The target was a bacterial SnoaL-like domain-containing protein.

Target sequence: MTPPVIQRWIDMIENSRTDELDTLLADNAVFFSPAVFTPQEGRDKTANYLKAAAKLFGGSDFHYVEQWYNEQSAILDFEATIDGIYVNGIDMIHWNDEQQIVSFKVMLRPLKALQTVIPAMAELLQQS

Starting minibinder: NEENKDKLRRYKNLAKFDLAYFEAMQRRQEESGNATEKEVKFVKFFIKNAKDDVAEYEELLRQ

Co-folded model of the target and the binder:
């Protein structure tokens, strides 16, 4: 059974609808980007990263291929093609008792995917 | 509290690693002369982001 938090997230990312994203995130949510060492603390920074990701992947063949859950965490394995480059990654997500995301960690493979995705994400983050 | 301050010190150090990492990348771009406009732009973005993070954590540690 897909956890409610994860159902809300998948609906947002696959349909590029992030207008209610702030309500899915805890005030103290943290985003872990594959591009930088420093965790990005807070609802605002986390939302900015997730909105940029939704824009980048929202016009693509982005889809989840496998999903794992426990009580308050998930790993979501995804694939996409961005600028002709195969991208495979995972979203490692934790949420609290109020069904709000407290951490969101993204890892990507292969190296070429990182080289393609990171500049595109930086460009989108600069527009916000 | 000391646990929160320990986290702030750790995150400040990570932001300093980011800064050093991206500044080194910028120097390699300058030395090679082969970087694309997009490559130059994302490195500048992450340098600014890292500098802002260092400043933010330094301010929080002073409080």
């Amino acid at each position: 059974m897909t956890p409610p938090v994860i159902q809300r997230w998948i609906d947002m990312i696959e349909n590029s609808r992030t207008d209610e994203l702030d309500t899915l995130l805890a005030d103290n949510a943290v985003f872990f980007s594959p591009a930088v060492f420093t965790p990005q603390e807070g609802r605002d920074k986390t939302a900015n990263y997730l909105k940029a990701a939704a824009k980048l992947f929202g016009g693509s063949d982005f889809h989840y291929v496998e999903q794992w859950y426990n009580e308050q965490s998930a790993i979501l394995d995804f694939e996409a093609t961005i600028d002709g480059i195969y991208v495979n990654g995972i979203d490692m997500i934790h949420w609290n008792d109020e069904q709000q995301i407290v951490s969101f960690k993204v890892m990507l493979r292969p190296l070429k995917a990182l080289q393609t995705v990171i500049p595109a994400m930086a460009e989108l983050l600069q527009q916000s | 509290n000391e646990e929160n301050k320990d986290k702030l010190r750790r995150y400040k150090n990570l932001a300093k690693f980011d800064l050093a990492y991206f500044e080194a990348m910028q120097r390699r771009q300058e030395e090679s002369g082969n970087a694309t406009e997009k490559e130059v732009k994302f490195v500048k973005f992450f340098i600014k982001n890292a500098k802002d993070d260092v400043a933010e954590y330094e301010e929080l540690l002073r409080q």

The structures and binding effects that follow, however plausible, were computed rather than measured.

The first variant changed the binder's F to D at position 45 and E to R at position 56, both in helix 2. F45 had rested against the target's A122, L125 and Q126, and E56 had formed a salt bridge with its K45. Predicted binding was reduced. D45 only grazed target Q126, while R56 paired with target E41 but sat near the positive K45. Lost packing and charge repulsion may both have contributed.

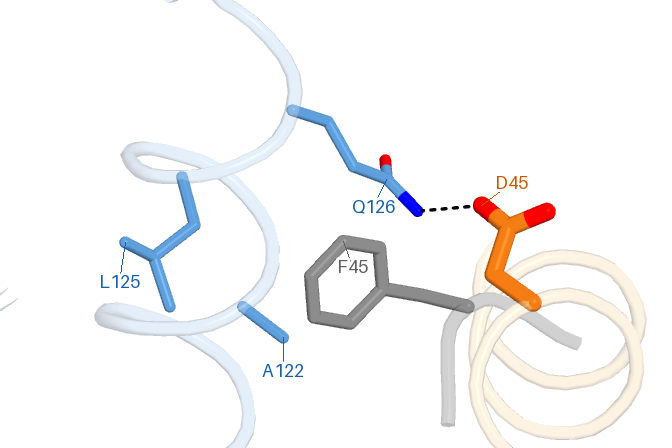
F to D at position 45, with the old side chain gray, the new one orange, and target A122, L125 and Q126 blue. Here and below, any dashes link polar atoms that lie close in one sampled model; the discussion ignores those that don't recur across predictions.

The starting design remained the template, the best so far, for N to D at position 49, where the asparagine had brushed target Y49. Predicted binding was essentially unchanged. The aspartate merely skimmed target Q40, suggesting that neither side chain contributed much.

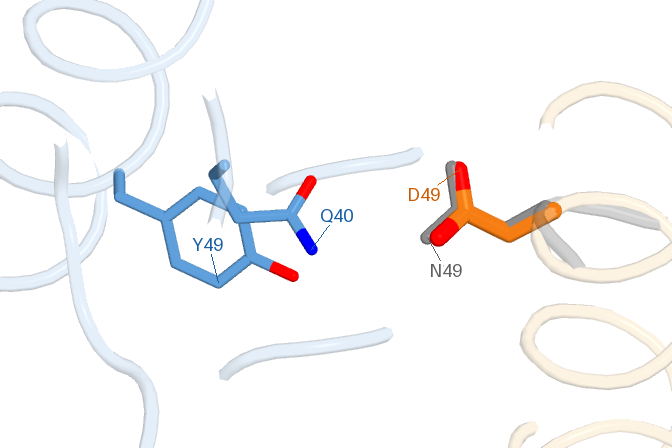
N to D at position 49, near target Q40 and Y49.

Next came Y to Q at position 11, L to S at 14, F to I at 42 and F to W at 46. On the target, Y11 had contacted P39 and E41; L14, F37 and T38; F42, I118 and P119; and F46, A35, V36, I118 and A122. The combination was predicted to weaken binding greatly. W46 kept the same partners and I42 met target P119 and A122, but Q11 and S14 traded packing for hydrogen bonds, and binder Y21 lost target F37. Reduced hydrophobic contact along helix 1 was one possible cause.

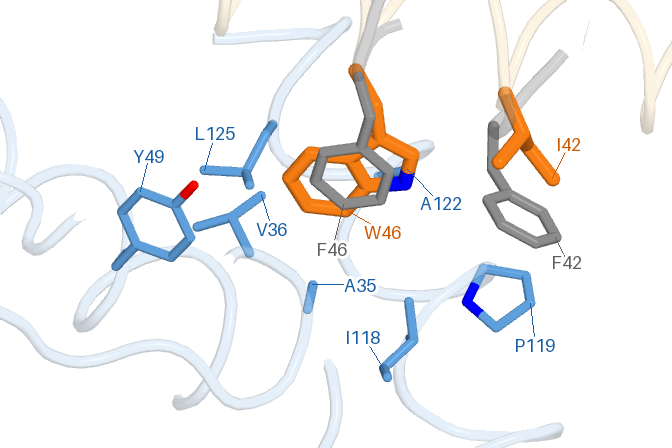
F to W at position 46 and F to I at 42, near target V36, I118, P119 and A122.

Another variant paired N to L at position 34, a loop site without steady target contact, with K to R at position 38, where the lysine had just reached target E123. Predicted binding improved, and this became the template. R38 formed salt bridges with target D83 and E123 and lay against P119 and A120. Since L34 found no partner, arginine's broad, charged tip was the likelier cause, though it was not tested alone.

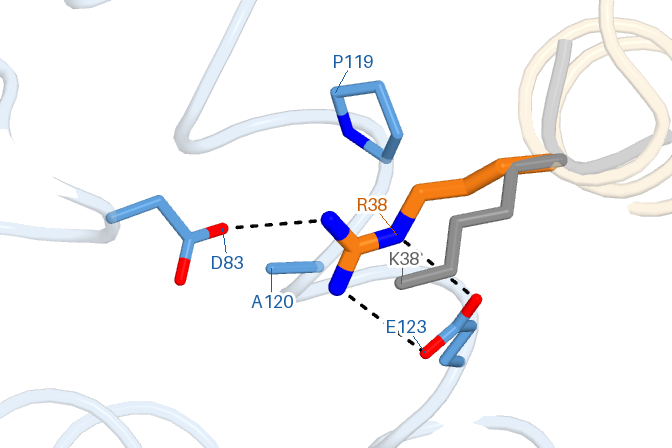
K to R at position 38, with target D83, P119, A120 and E123.

Then F to A at position 42 replaced a ring that had leaned on target I118 and P119. This was predicted to strengthen binding and was carried forward. A42 still touched target P119, and binder E39 now did too, although binder L14 lost its backbone hydrogen bond to target T38. The smaller residue perhaps let helix 2 settle more comfortably against the proline.

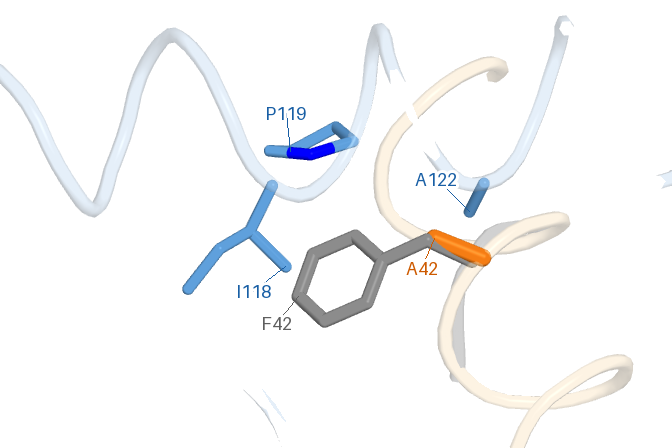
F to A at position 42, beside target I118, P119 and A122.

The following variant combined K to R at positions 7 and 12, N to L at 49 and D to L at 53. K7 and D53 had formed salt bridges with target E41 and K45, respectively; the other two had no steady partners in this template. The set was superior by the score, and all four substitutions were kept. R7 preserved its bridge, L53 packed against target T38, L49 lightly touched target V36, Q40 and Y49, and binder L14 regained its hydrogen bond. The added packing may have outweighed the lost bridge.

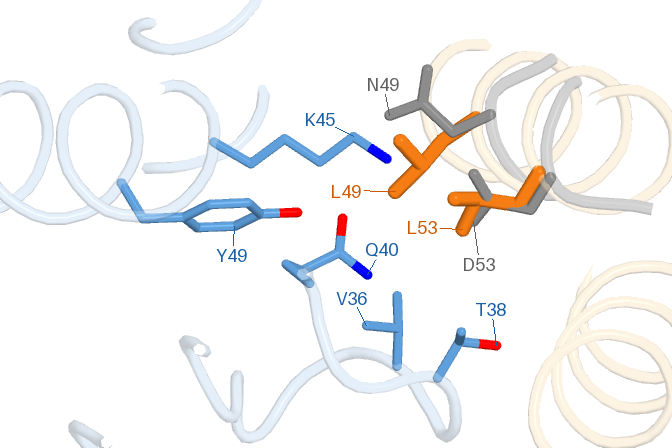
D to L at position 53 and N to L at 49, among target V36, T38, Q40, K45 and Y49.

F to V at position 46 replaced the ring lying against target A35, V36, I118 and A122. The substitution was expected to hurt. Valine scarcely reached V36 and was probably too short to span this hydrophobic patch.

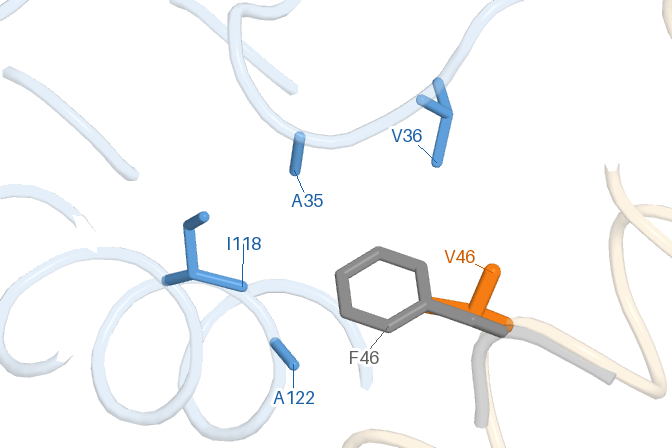
F to V at position 46, facing target A35, V36, I118 and A122.

R to G at position 7 came with L to M at 49. R7 had paired with target E41, and L49 had grazed target V36, Q40 and Y49. This variant was inferior by the score. Methionine packed against V36, but glycine made no steady contact. Losing the salt bridge, or glycine's tendency to loosen helices, could explain the result.

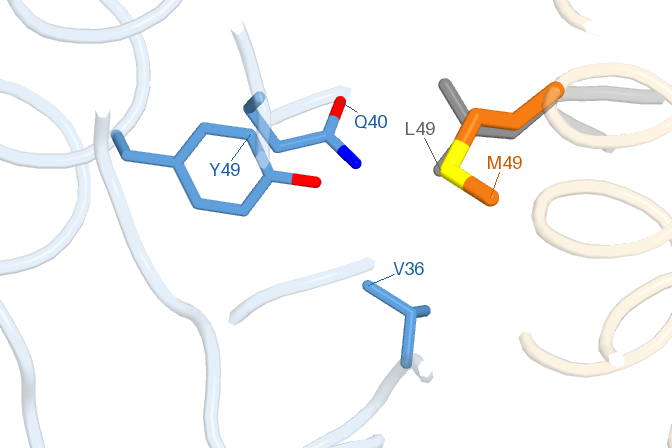
L to M at position 49, near target V36, Q40 and Y49.

The next substitutions were R to Y at position 7, A to L at 15, D to I at 18 and L to Y at 49. R7 and L49 had the contacts just described, and A15 had a backbone hydrogen bond to target T38. D18 had nestled against target V36 and F37, hydrogen-bonding to the backbone of F37 and T38 and to T38's side chain. Predicted binding was sharply reduced, and the binder could not be placed reliably. Isoleucine cannot supply aspartate's hydrogen bonds, a plausible cause, though crowding by the other substitutions was also possible.

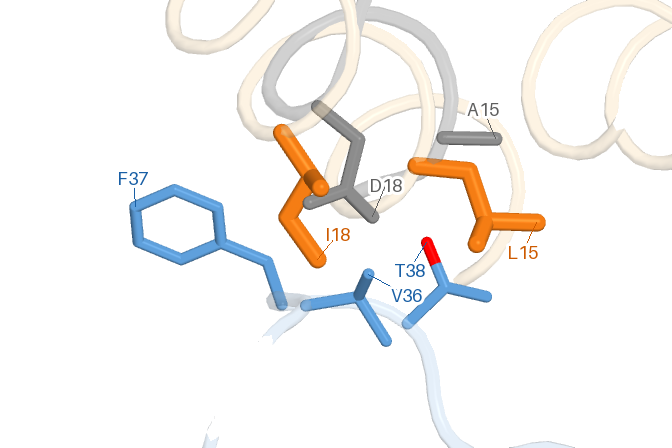
D to I at position 18 and A to L at 15, overlaid on the template's pose beside target V36, F37 and T38.

A to S at position 15 altered a residue whose backbone had bonded to target T38. Predicted binding stayed about level. Serine kept that bond, presumably because it needed no particular side chain, although binder L14 lost its own.

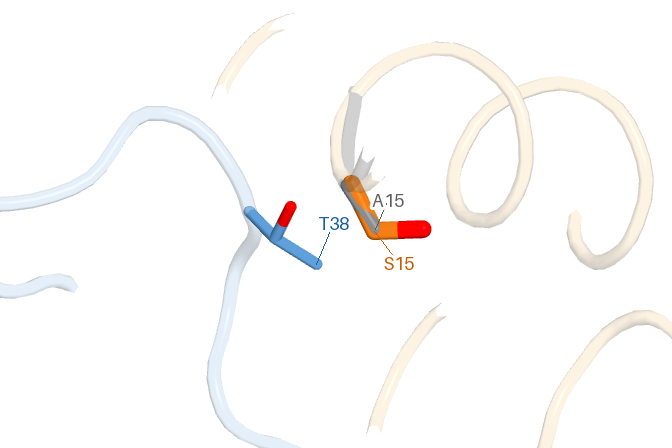
A to S at position 15, beside target T38.

Another variant joined R to M at position 7, D to N at 18, F to K at 45 and Y to R at 57. R7 and Y57 had engaged target E41, D18 the target loop from V36 to T38, and F45 target A122, L125 and Q126. Together these were expected to hurt badly. No trustworthy arrangement of the complex emerged, so contacts could not identify the cause; disturbing several anchors at once may have been too much.

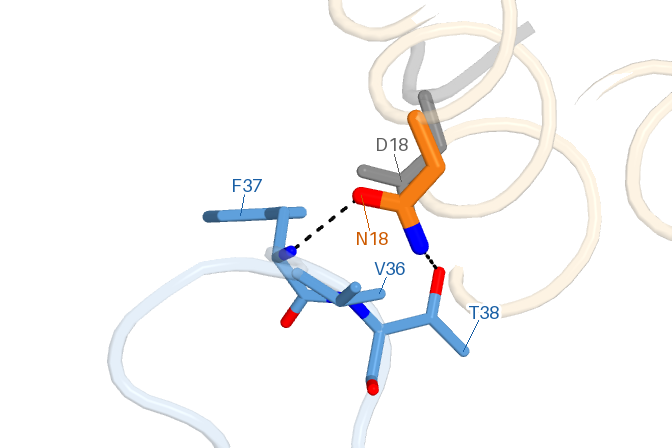
D to N at position 18, with target V36, F37 and T38.

A to S at position 15 returned alongside F to L at 17, sites that had contacted target T38 and F37, respectively. The pair was expected neither to help nor to hurt. Both contacts survived, suggesting that leucine could stand in for the ring.

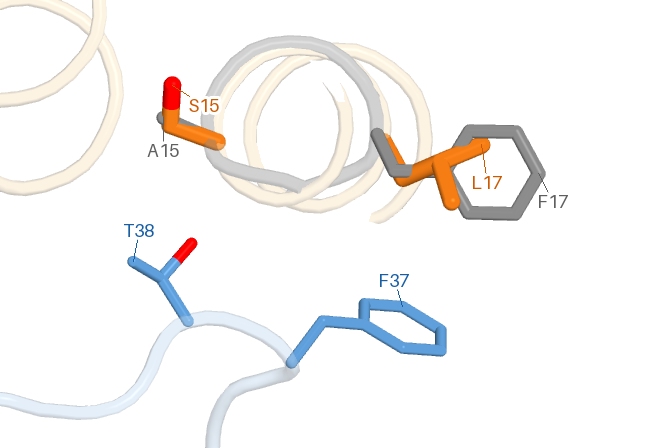
A to S at position 15 and F to L at 17, beside target F37 and T38.

Then came Y to N at position 11, F to W at 22, K to S at 41 and L to Q at 49. Y11 had covered target P39 and E41, and F22 target V36; K41 had skimmed target Q126, and L49 target V36, Q40 and Y49. Predicted binding hardly moved. N11 and Q49 hydrogen-bonded to target E41 and Y49, respectively, while W22 and S41 made only glancing contacts. Polar gains perhaps offset lost packing.

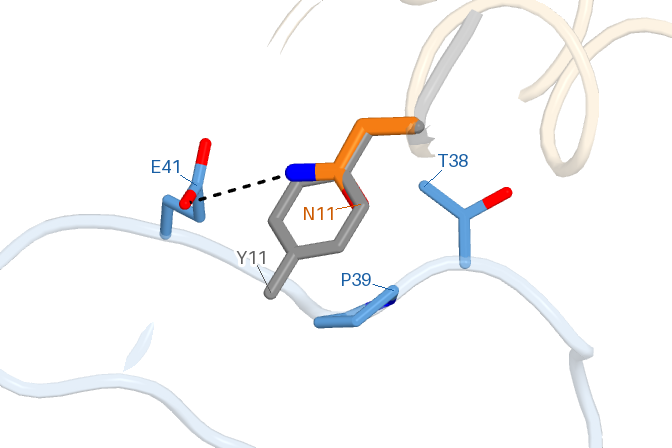
Y to N at position 11, near target T38, P39 and E41.

R to N at position 38 was combined with F to V at 46. R38 had bridged target D83 and E123, and F46 had covered target A35, V36, I118 and A122. The pair was predicted to weaken binding. N38 only brushed target P119, and V46 retained just V36. Both shorter side chains apparently lacked reach, but valine had been unfavorable alone, leaving asparagine's share uncertain.

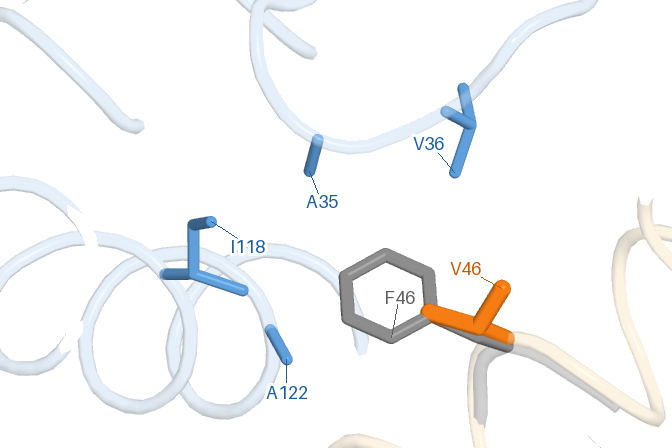
F to V at position 46, with target A35, V36, I118 and A122.

Y to N at position 11 and K to S at 41 were next tried as a pair, replacing the ring on target P39 and E41 and the lysine near target Q126. Predicted binding was about the same. N11 hydrogen-bonded to E41, and S41 stayed marginal, suggesting that the lysine had added little.

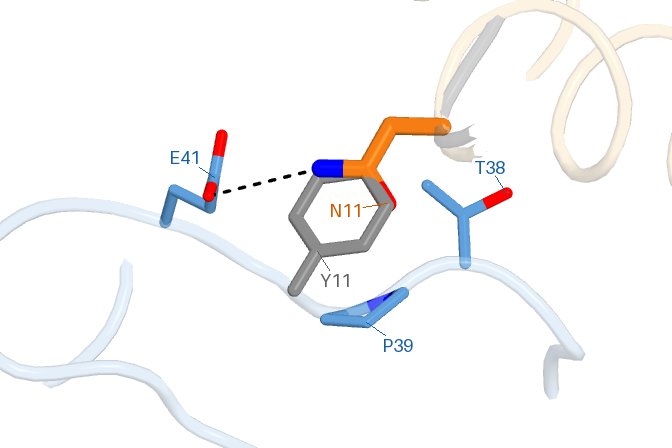
Y to N at position 11, beside target T38, P39 and E41.

A further variant carried L to W at position 8, R to T at 9, F to L at 17 and L to Q at 49. The first two had lacked steady partners, F17 had met target F37, and L49 had brushed target V36, Q40 and Y49. Predicted binding was practically unchanged. W8 and T9 stayed unengaged, L17 kept its contact, and Q49 hydrogen-bonded to target Y49, perhaps making up for leucine's light contacts.

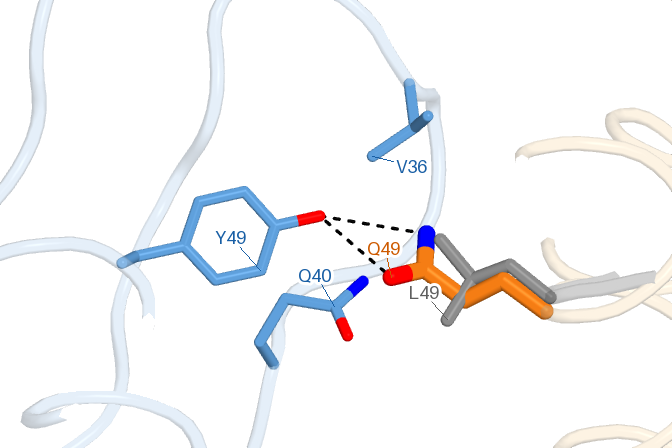
L to Q at position 49, near target V36, Q40 and Y49.

On its own, Y to N at position 11 again removed the ring from target P39 and E41. The variant was comparable to the template by the score. Asparagine's hydrogen bond to E41 seemed a fair exchange for tyrosine's packing.

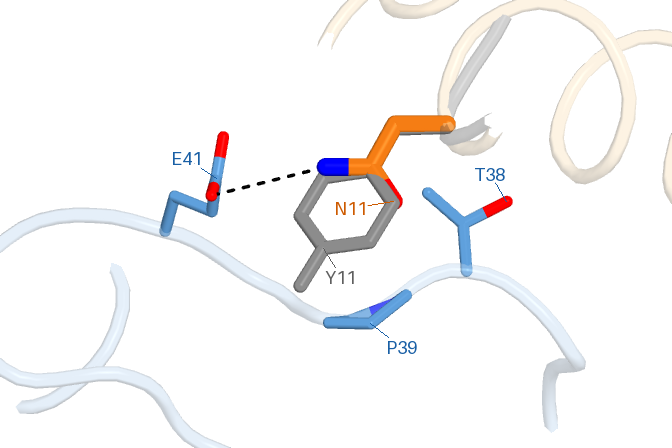
Y to N at position 11, with target T38, P39 and E41.

The best design carried K to R at positions 7, 12 and 38, N to L at 34 and 49, F to A at 42 and D to L at 53. Its predicted binding was greatly improved over the start, and its interface was modelled with confidence.

Final minibinder: NEENKDRLRRYRNLAKFDLAYFEAMQRRQEESGLATEREVKAVKFFIKLAKDLVAEYEELLRQ

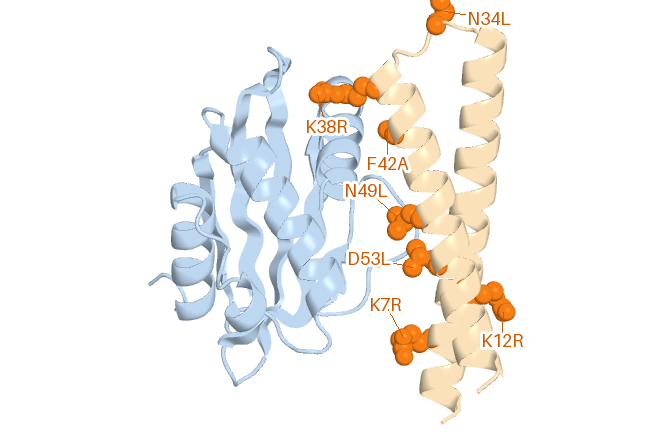
The final complex, with the target pale blue, the binder pale orange and the substituted side chains as orange spheres.

On helix 1, the predictions favored aspartate at 18, hydrogen-bonded to the target loop from V36 to T38, surrounded by hydrophobic side chains at 14, 17, 21 and 22, with a positive charge at 7 facing target E41. On helix 2, they favored arginine at 38 for target D83 and E123, a small residue at 42 beside target P119, phenylalanines at 45 and 46 around target A122, and leucine at 53, with E56 and Y57 retained for target K45 and E41. Of these preferences, only those at 42 and 46 were isolated by single substitutions. Positions 11, 15, 17 and 49 tolerated some change. The predictions argued against a short side chain at 46 and, less directly, against replacing the aspartate at 18, placing a charge at 45 or giving up the salt bridge at 7.